An aspartate on one of the target's helices stood at the center of this site, offering a negative charge and hydrogen-bond acceptors next to the leucines of neighboring strands. The target was a nucleotide-binding universal stress protein of the UspA family from Niveibacterium, and the binder was a 126-residue nanobody. All structures and outcomes here were computed predictions, judged at the interface, and none was measured.

Target sequence: MFHKILVAIDGSDASAHTLDVAAGLAITHEALLIVAHALDENLLPARHGGEPFGSRVDVQRVWRAEGEAVLAAARKHLDRPHLRIETLLLESDSLRADDQIADAVTANGVDLVVIGSHGRRGIQRWVLGSVAERVARKVECSVFVVRVRAPA

Starting nanobody: QVQLQESGGGLVAAGGSLRLSCAASGNTFGIYVMGWYRQAPGKERELVASITSRGTKYYADSVKGRFTISRDNAKNTVYLAMASLKPEDTAVYYCAANDGGSKGALYGPAEDVDYWGQGTQVTVSS

The two are predicted to dock like this:
Amino acid sequence: MFHKILVAIDGSDASAHTLDVAAGLAITHEALLIVAHALDENLLPARHGGEPFGSRVDVQRVWRAEGEAVLAAARKHLDRPHLRIETLLLESDSLRADDQIADAVTANGVDLVVIGSHGRRGIQRWVLGSVAERVARKVECSVFVVRVRAPA
Amino acid sequence: QVQLQESGGGLVAAGGSLRLSCAASGNTFGIYVMGWYRQAPGKERELVASITSRGTKYYADSVKGRFTISRDNAKNTVYLAMASLKPEDTAVYYCAANDGGSKGALYGPAEDVDYWGQGTQVTVSS
């Protein structure tokens, strides 16, 4: 029986399907659903300060606004009865998204992680192997990988 | 067994800035999450920001973009840099810490907190 389910999303087109699967699991198990989005302002970490687009403050402001939009859209998508939902915008000066997700799992006593088979780069297998694989290696709870289907 | 000591509170004009700090002492070995809660008069104590020992941060919606949490693990000290302060930020600010055992809560309600500080008053004048 799962009591706290965390779904990790990145704002891609696949997020809606991943959210629906996580919501179904949460309703079935009467679990709290935590919708998490980790800011990875340096998707390819720019150890040199990460300033190809202006000041560091401007980049952080943009990424926060985008992350808030991702979570707001998720709240709107999941607005339904019998679903207990919290949203969680994660930030770090140095950690990649998978490390932030793993920290949130530990910090909140999460017993199931739901994550999509691909992110912003599409459905290819190596994208699945990047974030989802790293999260699965780092957490001690069960991981549910949602395979994304193209619309018919 | 863990003692938390806040400092840096005070009176500041709206639009101003303050920096709070909180040092943990005693048996701090297992502390995983540190953070800040606040309580305005007549209101419940609410989470403001928290940070794991690895540097994962969470902020309440009301302070995002204005407050910055940071942590010095060598000193077991957490900081809250508060900018663009508003009268609504007026509250007693409490340092909080969670041990990594049974309750390491990043954003949890006040009832899940393992250790509390004494609190420091922040007053933002209009």
């Amino acid at each position: 029986m799962f009591h706290k389910i965390l779904v990790a999303i990145d704002g891609s087109d696949a997020s809606a399907h991943t959210l629906d699967v996580a919501a179904g699991l949460a309703i079935t198990h009467e679990a709290l659903l935590i919708v998490a989005h980790a800011l990875d302002e340096n998707l390819l970490p720019a150890r040199h300060g990460g300033e190809p687009f202006g000041s560091r403050v401007d980049v952080q402001r943009v990424w926060r606004a985008e992350g808030e939009a991702v979570l707001a859209a998720a709240r709107k998508h999941l607005d339904r009865p019998h679903l207990r939902i919290e949203t969680l915008l994660l930030e770090s000066d140095s950690l990649r998204a998978d490390d932030q997700i793993a920290d949130a799992v530990t910090a909140n006593g999460v017993d199931l992680v739901v994550i999509g088979s691909h992110g912003r780069r599409g459905i290819q297998r190596w994208v699945l192997g990047s974030v989802a694989e790293r999260v699965a290696r780092k957490v001690e709870c069960s991981v549910f990988v949602v395979r994304v289907r193209a619309p018919a | 067994q863990v003692q938390l000591q806040e400092s840096g509170g005070g009176l500041v004009a709206a639009g101003g800035s303050l920096r709070l700090s909180c040092a943990a002492s005693g048996n701090t070995f297992g502390i995983y999450v540190m953070g800040w809660y606040r309580q305005a008069p007549g209101k419940e104590r609410e989470l403001v920001a928290s940070i794991t020992s690895r540097g994962t941060k969470y902020y309440a919606d009301s302070v995002k973009g204005r407050f910055t949490i940071s942590r010095d693990n060598a000193k077991n000290t957490v900081y809250l840099a508060m900018a663009s302060l508003k009268p609504e930020d007026t509250a007693v600010y409490y340092c909080a810490a969670n041990d990594g055992g049974s309750k390491g809560a990043l954003y949890g309600p006040a009832e899940d907190v393992d250790y509390w500080g004494q609190g420091t008053q922040v007053t933002v004048s209009s």

Residues are numbered sequentially along each chain, not by an antibody scheme. The aspartate was the target's Asp103, and in the starting model the binder's CDR2 loop met it with Thr52, Arg54 and Thr56. The binder's CDR3 lay against the end of the same helix and the adjoining strands. Every substitution below was made in the binder, on the best design so far.

The first mutant combined Tyr32 to Ala in CDR1, Gly55 to Gln in CDR2, and Gly104 to Phe and Ala105 to Ile in CDR3. Tyr32 had no stable contact, and Gly104 only grazed the target. The backbones of Gly55 and Ala105 hydrogen-bonded to the target's Ser92 and Ala107, respectively. The binder was predicted to hold on more loosely than the starting design. Gln55 kept its bond, but Ile105 traded the backbone bond for packing on the target's Asn108, and Arg54 lost its salt bridge to the target's Asp103. The added bulk may have displaced the loops.

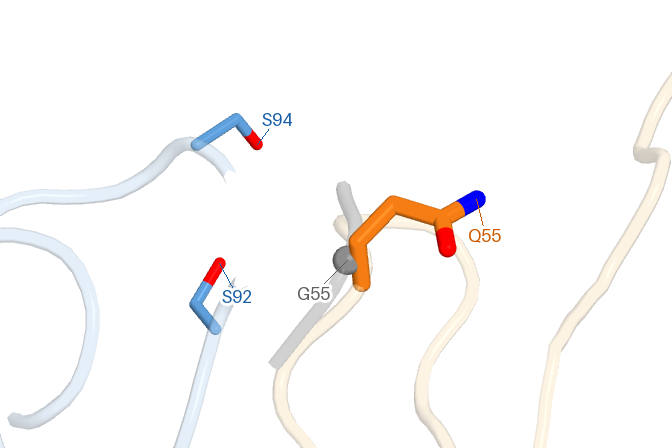
Gly55 to Gln near the target's Ser92 and Ser94, with the old side chain gray, the new one orange and target residues blue. Only one of the repeated predictions is pictured each time, with dashes for its possible hydrogen bonds; the discussion ignores those that don't recur across predictions.

Next came Thr56 to Ile, Tyr58 to Phe, Tyr59 to Asp and Tyr107 to Phe. Thr56 hydrogen-bonded to the target's Asp103 and packed on its Leu90 and Gln100. Tyr58 rested on the target's Leu88, Tyr59 on its Glu91, and Tyr107 on its Ile34, Glu86, Leu88 and Asn108. These changes hurt predicted binding badly, leaving no reliable complex. Isoleucine cannot replace threonine's hydrogen bond, and Asp59 would bring acid near acid, so either might have contributed.

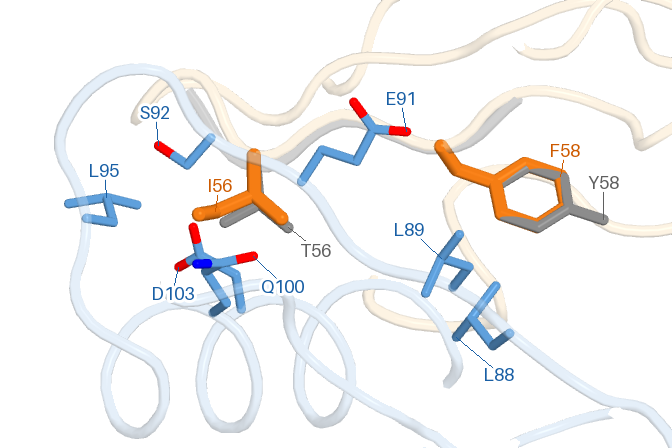
Thr56 to Ile and Tyr58 to Phe, overlaid on the earlier pose, with the target's Leu88, Gln100 and Asp103.

Arg54 to Tyr was paired with Tyr58 to Leu. Arg54 formed salt bridges with the target's Asp99 and Asp103, while Tyr58 covered its Leu88. With these introduced, predicted affinity fell steeply, and the binder could not be placed with confidence. Losing a positive charge between two carboxylates was a plausible cause, though Leu58 may have shared the blame.

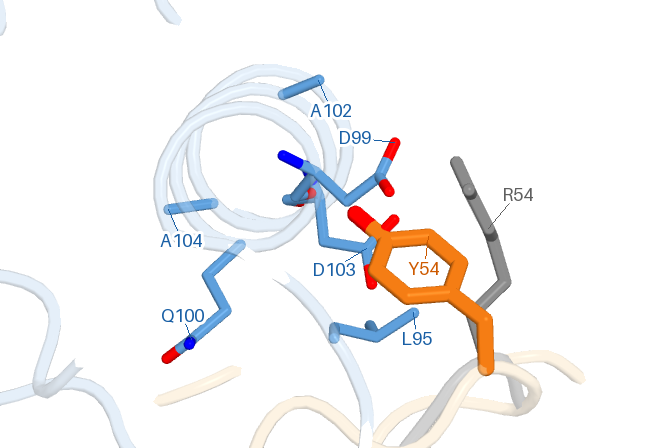
Arg54 to Tyr, overlaid on the earlier pose, with the target's Asp99 and Asp103.

Another mutant carried Thr56 to Ser and Tyr58 to Ser, at the residues lying on the target's Leu90, Asp103 and Leu88. Against the starting baseline, the pair sharply lowered computed affinity. No dependable pose emerged. Serine keeps a hydroxyl but lacks threonine's methyl group and tyrosine's ring, which suggested that nonpolar packing mattered here as well as hydrogen bonding.

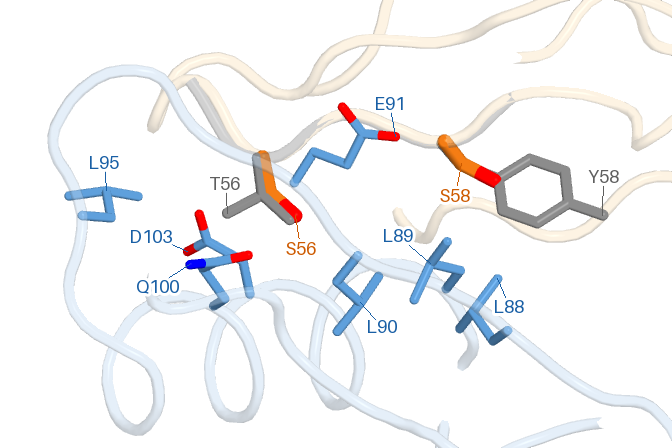
Thr56 to Ser and Tyr58 to Ser, overlaid on the earlier pose, with the target's Leu88, Leu90 and Asp103.

Val33 to Ile in CDR1 came with Gly100 to Pro in CDR3. Val33 just brushed the target's Ala107, and Gly100 had no lasting contact. This mutant was predicted to outbind the starting design and became the best design so far. Ile33 packed on the target's Ala107, and the binder's Gly101 gained backbone bonds to the target's Thr106 and Ala107, while Ala105 lost its own. The extra carbon probably filled a gap, and proline may have steadied the loop.

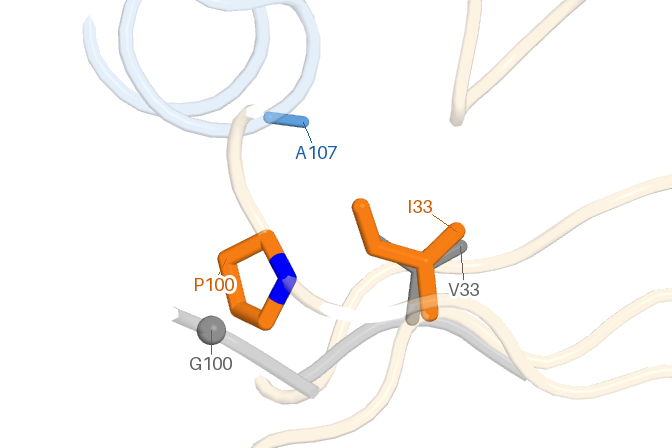
Val33 to Ile and Gly100 to Pro beside the target's Ala107.

On that design were tried Arg54 to Gly, Tyr59 to Met, Ser102 to Glu and Leu106 to Arg. Arg54 paired with the target's Asp99, Tyr59 touched its Glu91, Ser102 skimmed its helix end, and Leu106 made a backbone bond to its Asn108. The modelled binder held on far more loosely than the best design so far, with no convincing placement. Removing the arginine was again a suspect, but one among four.

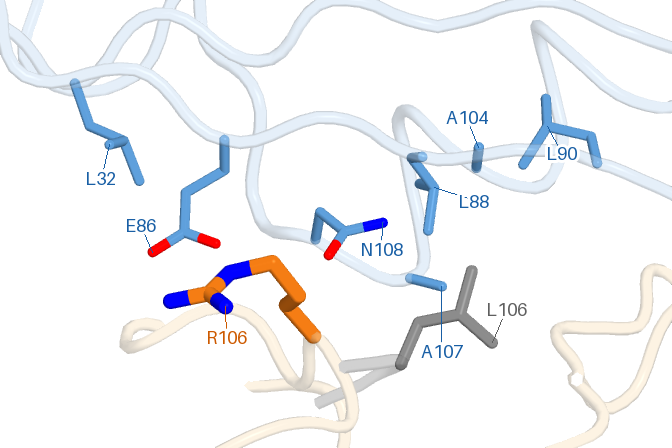
Leu106 to Arg with the target's Leu88, Ala107 and Asn108.

Lys103 to Arg and Ala105 to Gly both fell in CDR3. Lys103 had glanced off the target's Lys4, and Ala105 off its Ala107 and Asn108. The changes helped predicted binding, and both were carried forward. Arg103 made no stable contact, Gly105 remained peripheral, and the only gain was Arg54 packing on the target's Asp99. These contacts did little to explain the result.

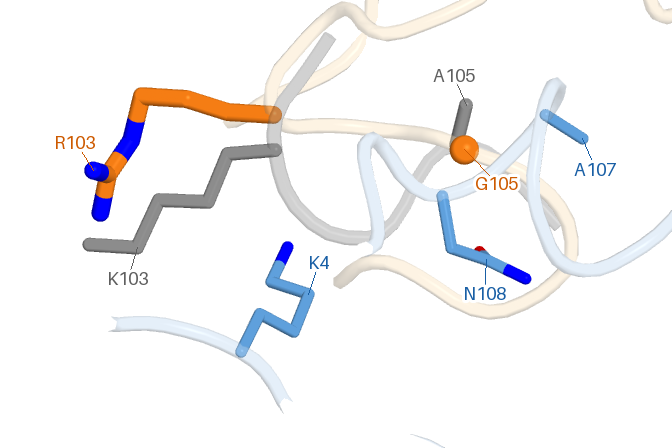
Ala105 to Gly and Lys103 to Arg near the target's Lys4, Ala107 and Asn108.

Tyr32 to Phe and Ser53 to Arg altered two residues without a persistent hold on the target. With these introduced, predicted affinity held roughly steady, and the pair was not adopted. Neither new side chain engaged the target, which fitted the lack of effect.

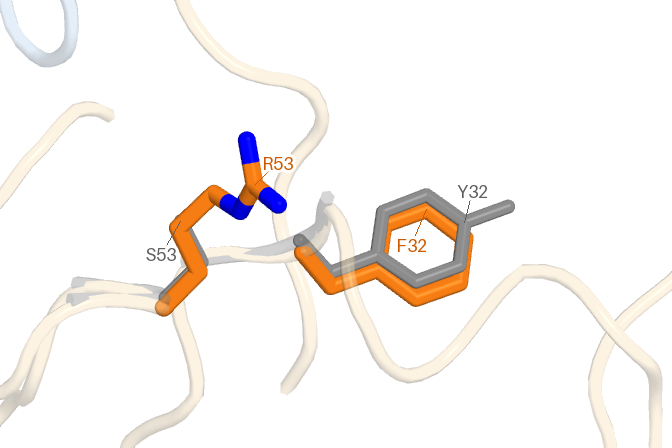
Tyr32 to Phe and Ser53 to Arg, with no target residue close enough to draw.

Tyr32 to Phe and Ser53 to Arg then returned alongside Tyr59 to Gly and Ala110 to Gly. Of the four old residues, only Tyr59 had a firm contact, with the target's Glu91. Relative to the best design so far, this set raised computed affinity, and all four were kept. Phe32 now packed on the target's Asp103, Thr106 and Ala107. Tyr58 gained packing on the target's Leu90 and a hydrogen bond to its Asn108, and Arg103 gained a backbone bond to its Lys4. Gly101's backbone bonds were lost, as were Tyr107's contact with the target's Leu88 and the contact at position 59. Since the first two substitutions had been neutral by themselves, one or both glycines probably let the binder settle differently.

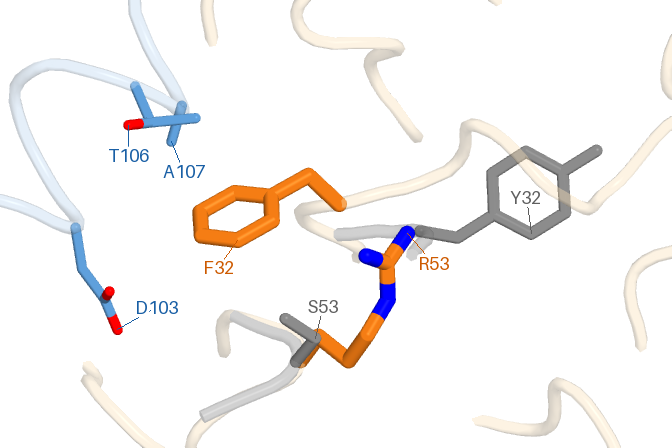
Tyr32 to Phe and Ser53 to Arg with the target's Asp103, Thr106 and Ala107.

Tyr58 to Leu was next combined with Gly108 to Lys. Tyr58 covered the target's Leu88 and Leu90 and bonded to its Asn108, while Gly108 made a backbone bond to its Glu86. The mutant was predicted to underperform the best design so far by a wide margin. Leu58 still packed on both leucines but made no hydrogen bond, and Lys108 sat near the like charge of the target's Arg84. The backbone bonds from Arg103, Leu106 and position 108 all disappeared, suggesting that CDR3 had been pushed out of place.

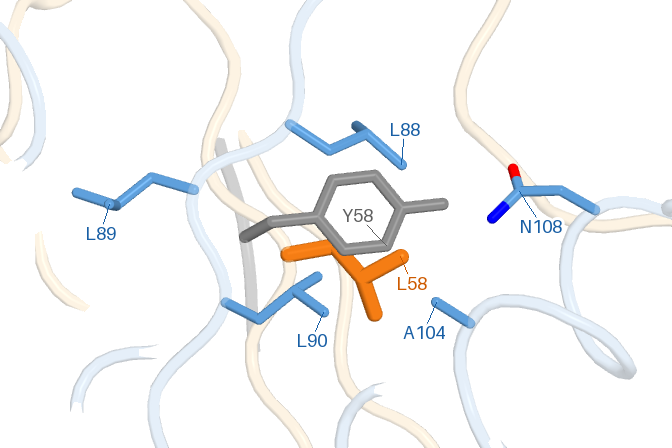
Tyr58 to Leu with the target's Leu88, Leu90 and Asn108.

Leu106 to Gln and Asp112 to Ala changed a residue whose backbone bonded to the target's Asn108 and one that lightly touched its Lys4. In the prediction, the binder held on much more loosely. Gln106 lost the bond and Phe32 lost its packing, which a new salt bridge from the binder's Asp61 to the target's Arg75 did not offset. Such distant effects suggested that the whole binder had shifted.

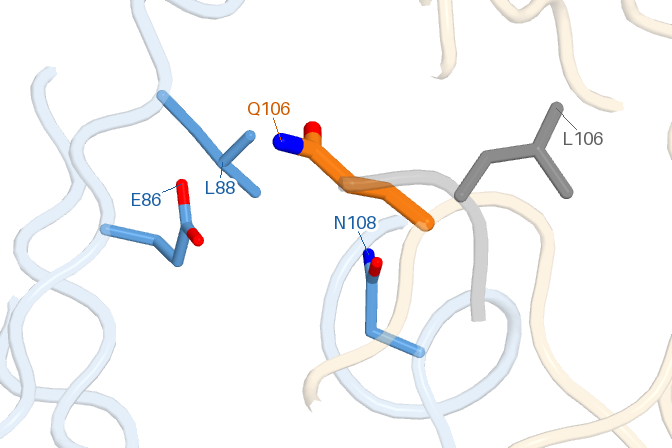
Leu106 to Gln with the target's Glu86, Leu88 and Asn108.

A further mutant brought Phe32 to Ile, Thr52 to Ile, Tyr58 to Asp and Ser102 to Thr. Phe32 lay on the target's helix, Thr52 hydrogen-bonded to its Asp103, Tyr58 spanned its two leucines, and Ser102 grazed its Gly109. The changes severely hurt predicted binding, and no trustworthy complex formed. Two rings and a hydrogen-bond donor went at once, and a carboxylate would probably sit poorly against leucines.

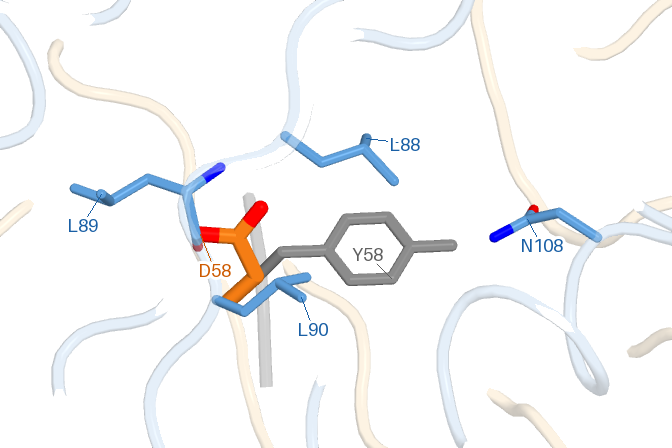
Tyr58 to Asp, overlaid on the earlier pose, with the target's Leu88, Leu90 and Asn108.

Asn98 to Ile accompanied Arg103 to Tyr in CDR3. Asn98 was marginally in touch with the target's Ala107, whereas Arg103 now packed on its His3, bonded through the backbone to its Lys4 and formed a salt bridge with its Asp111. Computed affinity fell sharply, and the pose became uncertain. Tyrosine cannot make that salt bridge, which may account for the drop.

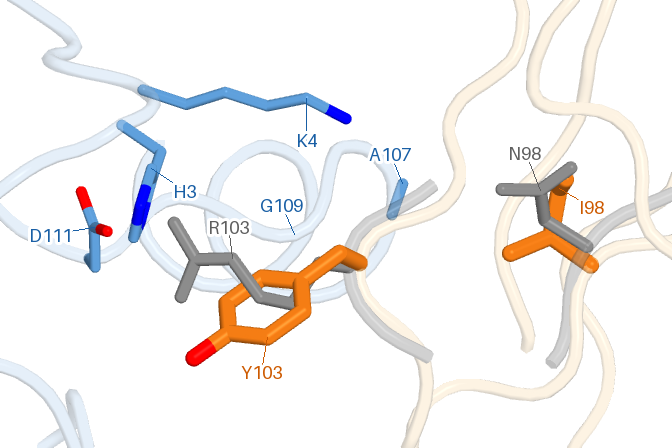
Arg103 to Tyr and Asn98 to Ile with the target's His3, Lys4, Ala107 and Asp111.

Ile33 to Asn, Thr52 to Ser, Arg54 to Trp and Gly55 to Glu were tried together. The old residues contacted, in order, the target's Ala107, its Asp103, both its Asp99 and Asp103, and its Ser92. The set greatly lowered predicted affinity and left no credible pose. Removing a positive charge and adding a negative one probably clashed with this acidic surface.

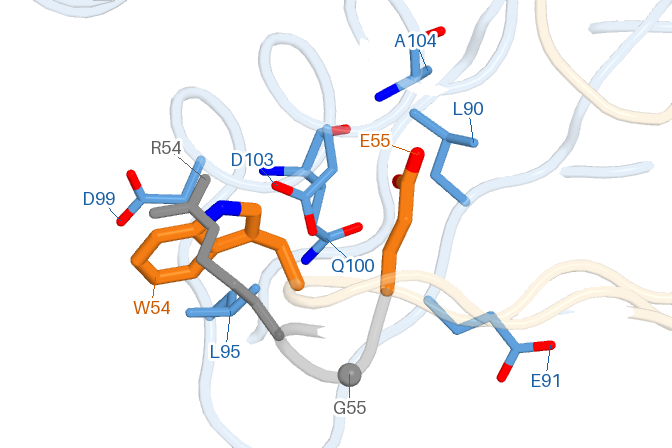
Arg54 to Trp and Gly55 to Glu, overlaid on the earlier pose, with the target's Glu91, Asp99 and Asp103.

Thr56 to Arg was joined by Asn98 to Met. Thr56 nestled among the target's Leu90, Gln100 and Asp103, and Asn98 skirted its Ala107. The mutant was predicted to fall far short of the best design so far, without a settled position on the target. Arginine suits aspartates in charge, but was perhaps too long for a space that fitted threonine.

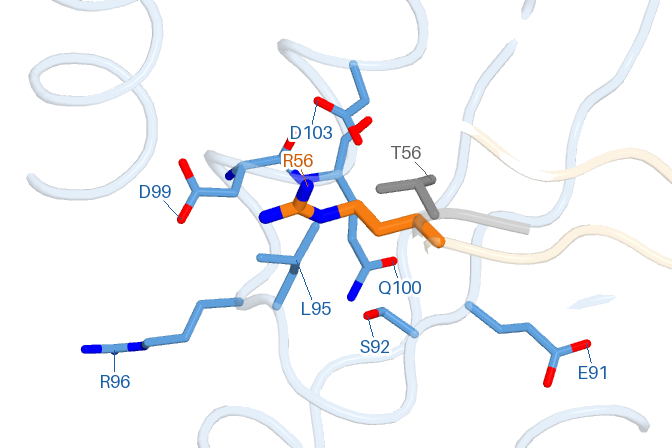
Thr56 to Arg, overlaid on the earlier pose, with the target's Asp99, Gln100 and Asp103.

Then came Phe32 to Tyr, Pro100 to Val, Gly105 to Asp and Pro109 to Arg. Phe32 packed on the target's Asp103, Thr106 and Ala107, while the three CDR3 residues made only fleeting contact. The binder was expected to hold on far more loosely. Tyr32 did gain a hydrogen bond to the target's Asp103, and Asp105 a salt bridge to its Lys4, but Leu106 and Gly108 lost their backbone bonds. Replacing two prolines and a glycine may have cost the loop its shape, outweighing the new polar contacts.

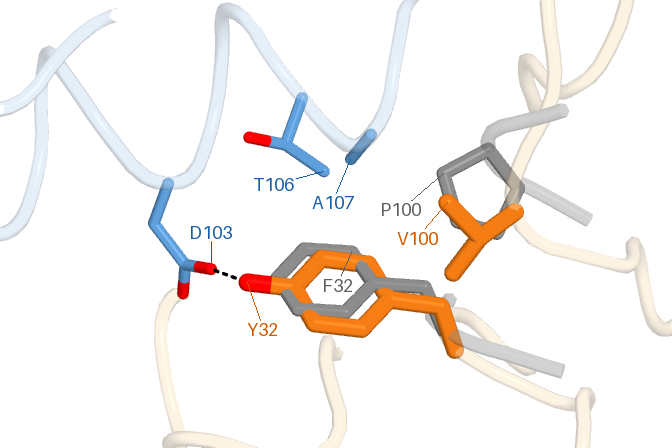
Phe32 to Tyr and Pro100 to Val with the target's Asp103, Thr106 and Ala107.

Gly55 to Thr was paired with Arg103 to Tyr. Gly55 made a backbone bond to the target's Ser92, and Arg103 engaged its His3, Lys4 and Asp111. The changes did heavy damage to predicted binding, and the binder found no clear placement. This second loss with Tyr103 strengthened the case for arginine, although a branched residue at 55 might also have strained CDR2.

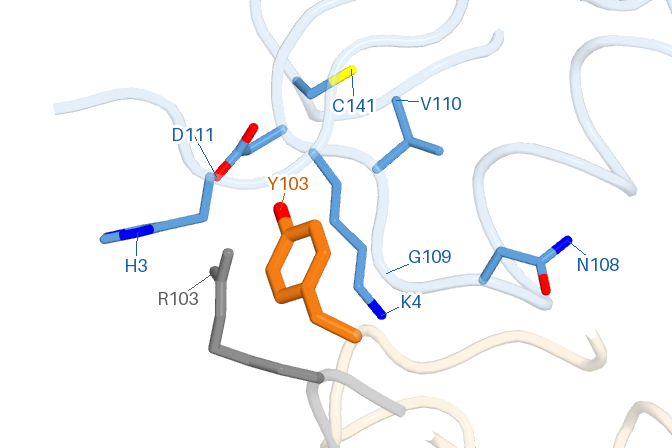
Arg103 to Tyr, overlaid on the earlier pose, with the target's His3, Lys4 and Asp111.

Ser102 to Ala and Asp112 to Ala trimmed residues that only brushed the target's Gly109 and Lys4, respectively. With these introduced, modelled affinity fell a long way. Neither alanine held a contact, and Arg54 stopped packing on the target's Asp99, too little to explain so large a drop. Both mutants carrying Ala112 fared badly, so the aspartate may have supported CDR3.

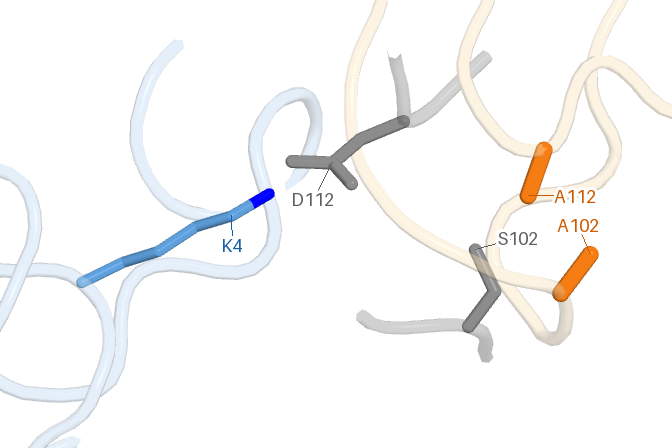
Ser102 to Ala and Asp112 to Ala near the target's Lys4.

The best design overall was the ninth mutant, predicted to bind far better than the start and with a confidently modelled interface. It carried Tyr32 to Phe, Val33 to Ile, Ser53 to Arg, Tyr59 to Gly, Gly100 to Pro, Lys103 to Arg, Ala105 to Gly and Ala110 to Gly.

Final nanobody: QVQLQESGGGLVAAGGSLRLSCAASGNTFGIFIMGWYRQAPGKERELVASITRRGTKYGADSVKGRFTISRDNAKNTVYLAMASLKPEDTAVYYCAANDPGSRGGLYGPGEDVDYWGQGTQVTVSS

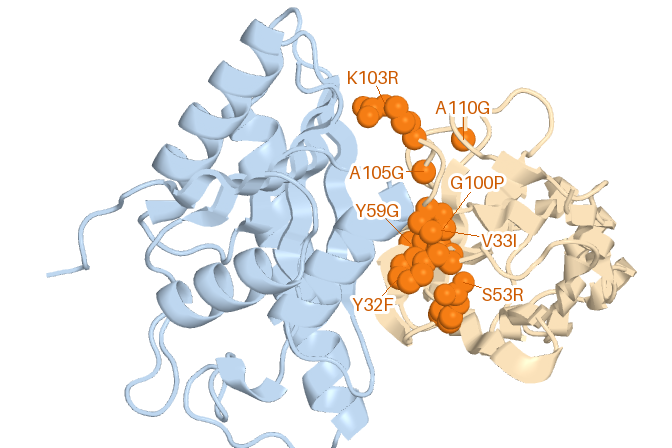
The final complex, with the target pale blue, the binder pale orange and side chains that differ from the start as orange spheres.

No substitution was tested alone, so the lessons rest on patterns across mutants. The predictions favored a binder that met the target's Asp99 and Asp103 with arginine at 54 and small, hydroxyl-bearing threonines at 52 and 56. They favored tyrosine at 58, its ring on the target's Leu88 and Leu90 and its hydroxyl available to the target's Asn108, and nonpolar Phe32 and Ile33 against the target's helix around Ala107. In CDR3, they favored arginine at 103 for the target's Asp111 and tyrosine at 107 across its Lys4, Leu32 and Ile34. Backbone bonds from the binder's Gly55, Lys57, Leu106 and Gly108 completed the interface.

The predictions argued against removing either contacting arginine, resizing Thr56, replacing Tyr58 or adding negative charge to CDR2. They also favored leaving the final CDR3's glycines, prolines and Asp112 in place, since residues that hardly touched the target may still have positioned those that did.